Client: Which surface of the target, a pseudouridine synthase RsuA/RluA-like domain-containing protein, does this minibinder cover?
The target sequence is MFREQRGDKRYLALVPGIWKEKSLQVTLPLYKYLTPEGERRVRIAKGRDLQSPEVKPAETHFRLKQQYPGYALVEARLKTGRTHQIRVHLAALGYPIIGDDKYGDFALNKSLATSRRLERMFLHAVSMRCKHPVSGDPLAIEAPLPDALASFLHAIESDKP
The starting binder is SRRLSPEDERLLRALARDAARRVSEEEGGLSEEEIEELVEEALRFLKSPDGDFIGDTFLEMYKNAPPSEREQYKRAFEEFLRQFHEFYRRAKR

Consultant: It mainly covers the target's strands and loops from His124 to Asp147, plus Arg6 to Lys9, mostly using its third and fourth helices. Nothing here is measured: every structure and effect on binding comes from a predictive model.

Client: What does Gln83Ser + Phe87Ala + Arg90Ile do to the binder?

Consultant: Predicted binding is reduced, and no reliable pose emerges. In the parent sequence, Gln83 hydrogen-bonds to the backbone of target Ala140, Phe87 rests on His132, Val134 and Ser135, and Arg90 pairs with Asp137. With all three replaced, none can be singled out.

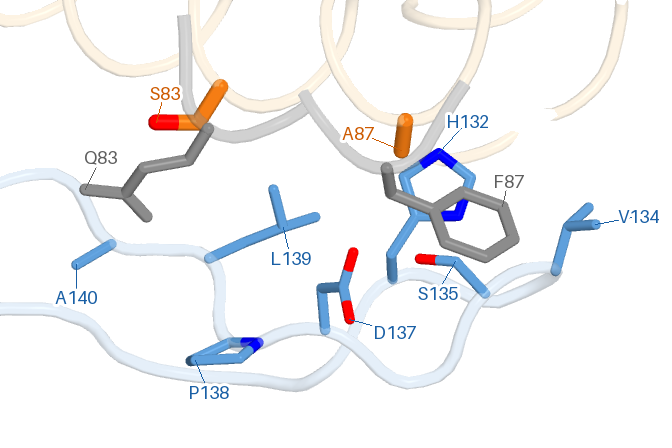
Phe87Ala and Gln83Ser near target His132, Val134, Leu139 and Ala140, with old side chains gray, new ones orange and target residues blue. Only one of the repeated predictions is pictured each time, with dashes for its possible hydrogen bonds; the text follows the consensus of the predictions, so the two can differ.

Client: And Gln83Leu alone?

Consultant: Predicted binding is unchanged. Leucine cannot make the hydrogen bond to target Ala140 and only grazes Leu139. New contacts from binder Phe84 and Tyr88 to target His132 may compensate. Gln83 stays.

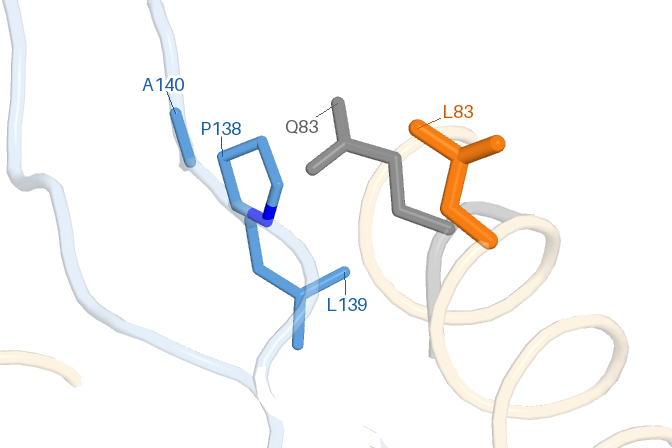
Gln83Leu beside target Pro138, Leu139 and Ala140.

Client: What about Glu69Asp, in the fourth helix?

Consultant: It leaves predicted binding about level. Glu69 hydrogen-bonds to the backbone of target Asp147 but sits near its like charge. The shorter aspartate still touches Pro146 and forms a salt bridge with Arg120 instead, apparently an even trade. The parent sequence stands.

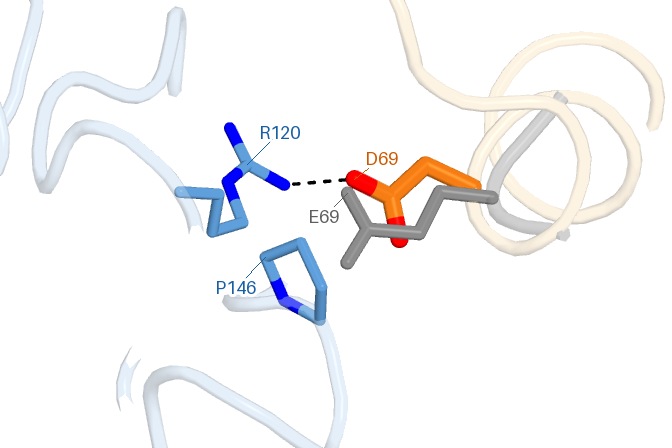
Glu69Asp with target Arg120 and Pro146, the old binder laid onto the new pose.

Client: How does Phe53Lys + Tyr73Asn + Phe87Ser fare?

Consultant: This variant is predicted to diminish binding. Phe53 lies against target Arg6, Gly7, Lys9 and Cys130, whereas lysine only skims Lys9 and Met128. Asn73 gives up the tyrosine's packing on His124 and Ala143, while Ser87 gains a hydrogen bond to Asp137. Lost aromatic packing is a plausible cause, though the individual effects are inseparable.

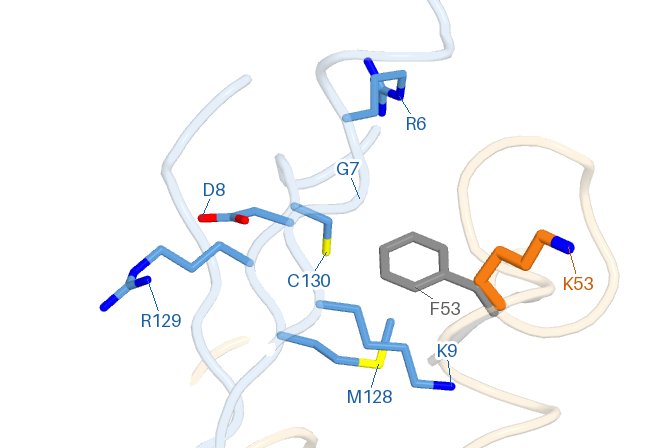
Phe53Lys among target Arg6, Gly7, Lys9, Met128 and Cys130.

Client: And Phe45Trp + Phe53Gln + Arg90Phe?

Consultant: Predicted binding is sharply reduced, with no dependable pose. The variant enlarges the second-helix ring that sits on target Cys130 and Pro133, removes the ring at 53, and takes away the charge facing Asp137. Any of these could contribute.

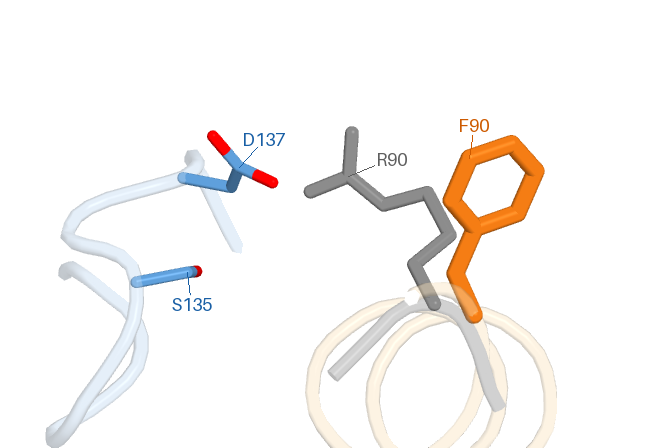
Arg90Phe near target Ser135 and Asp137, the variant laid onto the earlier design's pose.

Client: What happens with Asp52Ser, in the third helix?

Consultant: There is no real change in predicted binding. Asp52 forms a salt bridge with target Arg6, and serine makes no lasting contact, so that pairing appears dispensable. Without a gain, Asp52 is retained.

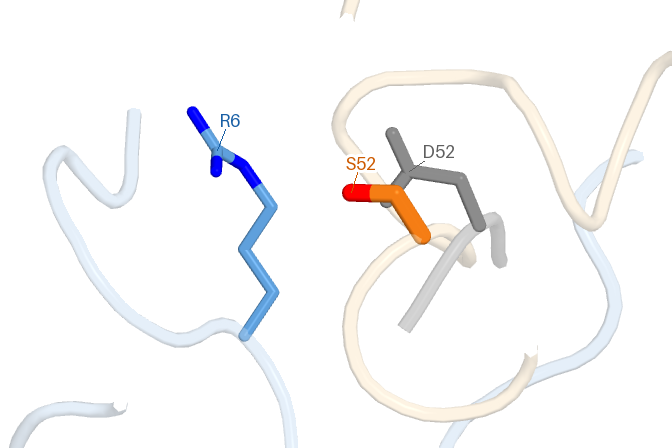
Asp52Ser beside target Arg6.

Client: What does Gln72Lys do?

Consultant: It is predicted to boost binding. In the fourth helix, Gln72 only brushes target Pro144, Leu145 and Pro146. Lysine lies along Pro144, hydrogen-bonds to the Leu145 backbone and forms a salt bridge with Asp147. A long, positive side chain seems well suited to this acidic edge. Lys72 enters the parent sequence.

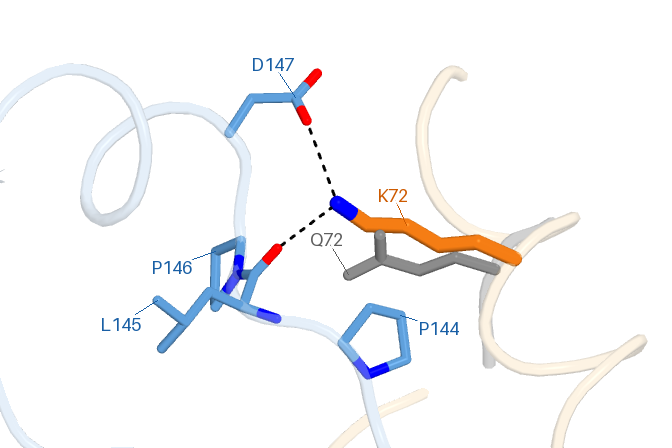
Gln72Lys with target Pro144, Leu145, Pro146 and Asp147.

Client: How about Thr57Asn?

Consultant: Predicted binding is greatly reduced. Like threonine, asparagine hydrogen-bonds to target Lys9 and sits against Lys9 and Met128, so the local contacts don't explain the drop. Elsewhere, binder Asp50 loses a salt bridge with target Arg6, but its role is uncertain. Thr57 stays.

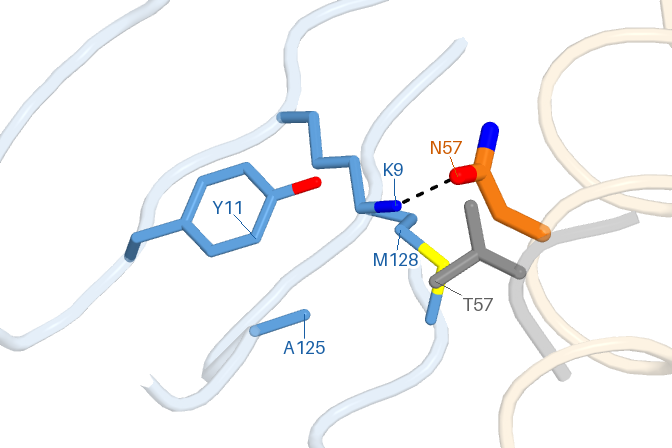
Thr57Asn among target Lys9, Tyr11, Ala125 and Met128.

Client: And Tyr88Leu, late in the fourth helix?

Consultant: That mutation is predicted to diminish binding severely. Tyr88 leans on target His132 and Val134, but the leucine variant has no trustworthy pose to compare. A branched, wholly nonpolar side chain may be a poor neighbor for the histidine.

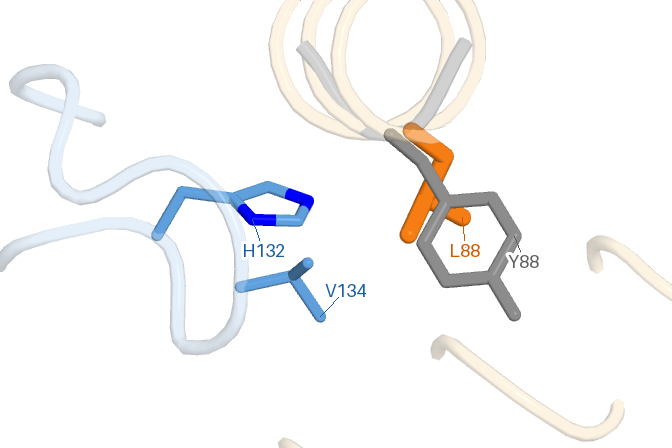
Tyr88Leu near target His132 and Val134, the variant laid onto the earlier design's pose.

Client: What is the effect of Phe80Tyr?

Consultant: Here predicted binding is much reduced, and the complex cannot be placed with confidence. Phe80 presses against target Leu139 and Ile141. Tyrosine adds only a hydroxyl, but burying one among hydrocarbon side chains without a hydrogen-bond partner is costly, which may be the problem.

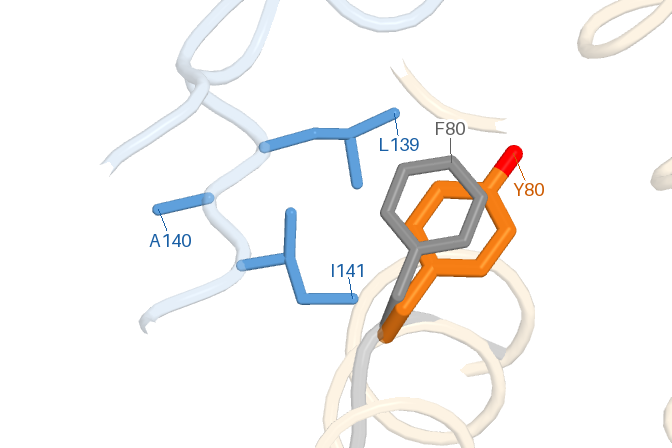
Phe80Tyr beside target Leu139, Ala140 and Ile141.

Client: And Ala91Val, near the binder's end?

Consultant: It is predicted to diminish binding. Ala91 nestles against target Val134 and Ser135, whereas valine makes no stable contact. Binder Phe84 also loses its backbone hydrogen bond to His132 and its packing on Pro133. The extra bulk perhaps pushes the helix off this loop, so alanine remains.

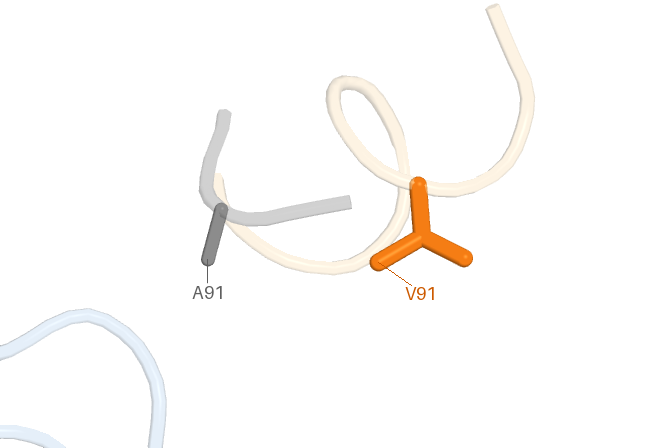
Ala91Val, the old binder laid onto the new pose, with no target residue close enough to be drawn.

Client: What about Phe53Trp?

Consultant: Predicted binding is reduced. Tryptophan keeps the phenylalanine's contacts with target Gly7, Lys9 and Met128 but loses Arg6 and Cys130, and some fourth-helix contacts go too. Being aromatic is apparently not enough here, and the smaller ring seems the better fit.

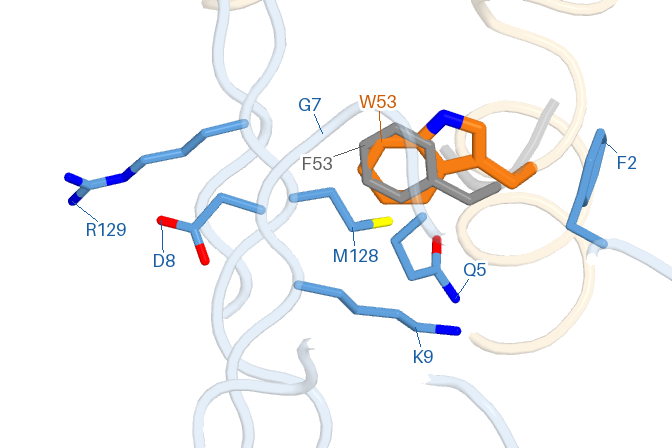
Phe53Trp among target Phe2, Gln5, Gly7, Lys9 and Met128.

Client: How does Leu30Met + Leu43Ile + Met61His turn out?

Consultant: Predicted binding is improved. Binder positions 30 and 43 have no lasting contact with the target before or after. In the third helix, Met61 touches target Ala143, while histidine settles against His124 and Ala125 and hydrogen-bonds to the Ala125 backbone. That ring offers both packing and a polar anchor, but the other mutations could act through the binder's fold, so the credit stays shared. All three join the parent sequence.

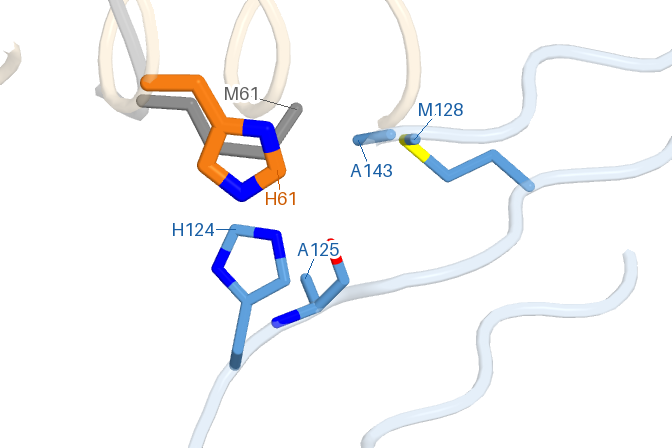
Met61His with target His124, Ala125, Met128 and Ala143.

Client: What does Phe87Gly do?

Consultant: This is predicted to boost binding. The ring's packing on target His132, Val134 and Ser135 disappears, and glycine merely grazes His132, Ser135 and Asp137. Binder Ile54 gains contact with target Met128, but the contacts offer no clear explanation. Removing bulk may let the binder seat better. If so, the earlier variants carrying Ala87 or Ser87 may have suffered from their other mutations. Gly87 is carried forward.

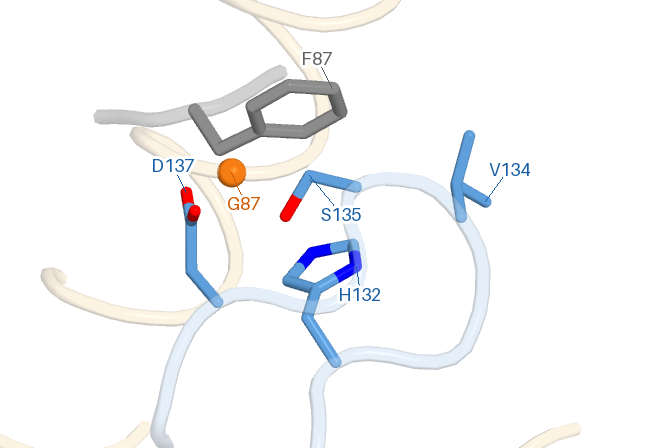
Phe87Gly beside target His132, Val134, Ser135 and Asp137.

Client: And Tyr88Ser?

Consultant: Predicted binding is improved. In the current parent sequence, Tyr88 no longer rests on target Val134 and holds His132 through a backbone hydrogen bond. Serine preserves that and adds a hydrogen bond from its side chain. Together with the leucine result, obtained in an earlier parent sequence, this suggests that a well-placed hydroxyl serves better here than nonpolar bulk. Ser88 is kept.

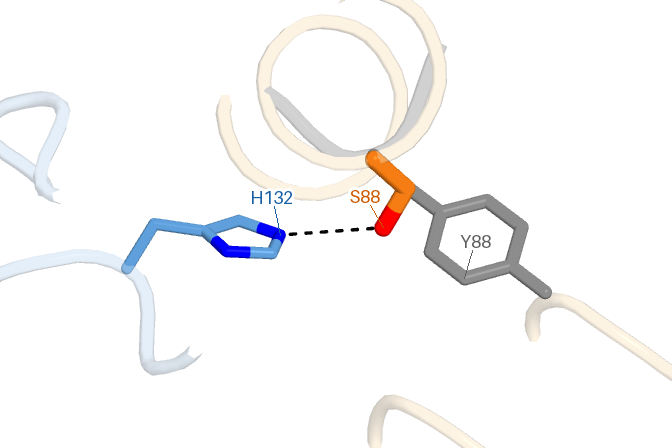
Tyr88Ser beside target His132.

Client: Which design comes out best overall?

Consultant: The one carrying Leu30Met + Leu43Ile + Met61His + Gln72Lys + Phe87Gly + Tyr88Ser. Its predicted binding is greatly improved over the start, and its interface is modelled with confidence.
Its sequence is SRRLSPEDERLLRALARDAARRVSEEEGGMSEEEIEELVEEAIRFLKSPDGDFIGDTFLEHYKNAPPSEREKYKRAFEEFLRQFHEGSRRAKR

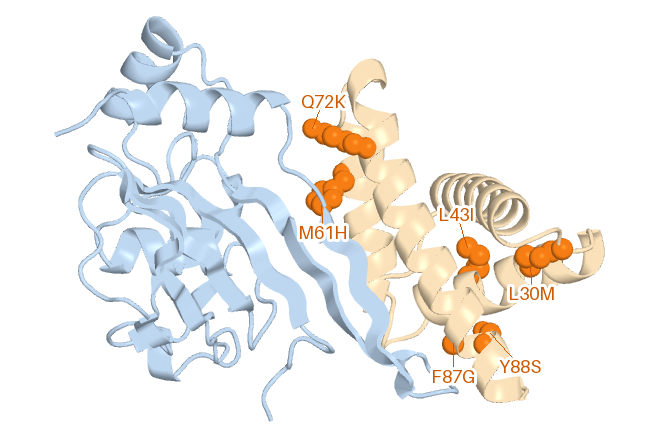
The whole final complex, with the target pale blue, the binder pale orange and side chains that differ from the start as orange spheres.

Client: So what does this target want from a binder?

Consultant: The predictions favor a nonpolar center with polar anchors around it. Binder Phe53 covers the target from Arg6 to Lys9 along with Met128 and Cys130, Thr57 bonds to Lys9, and Phe80 lies on Leu139 and Ile141. Even similar replacements at these positions reduce predicted binding. Phe45, Ile54, Tyr73, Phe77 and Phe84 add packing, though none is varied alone.

At the edges, the predictions favor a positive side chain at 72 facing target Asp147, a small hydrogen-bonding one at 88 facing His132, and very little bulk at 87 and 91. His61 against the Ala125 backbone is favored only together with its companion mutations. Positions 52, 69 and 83 tolerate the single substitutions tried. The predictions argue against a hydroxyl on the ring at 80, a larger ring at 53, asparagine at 57, leucine at 88 and valine at 91.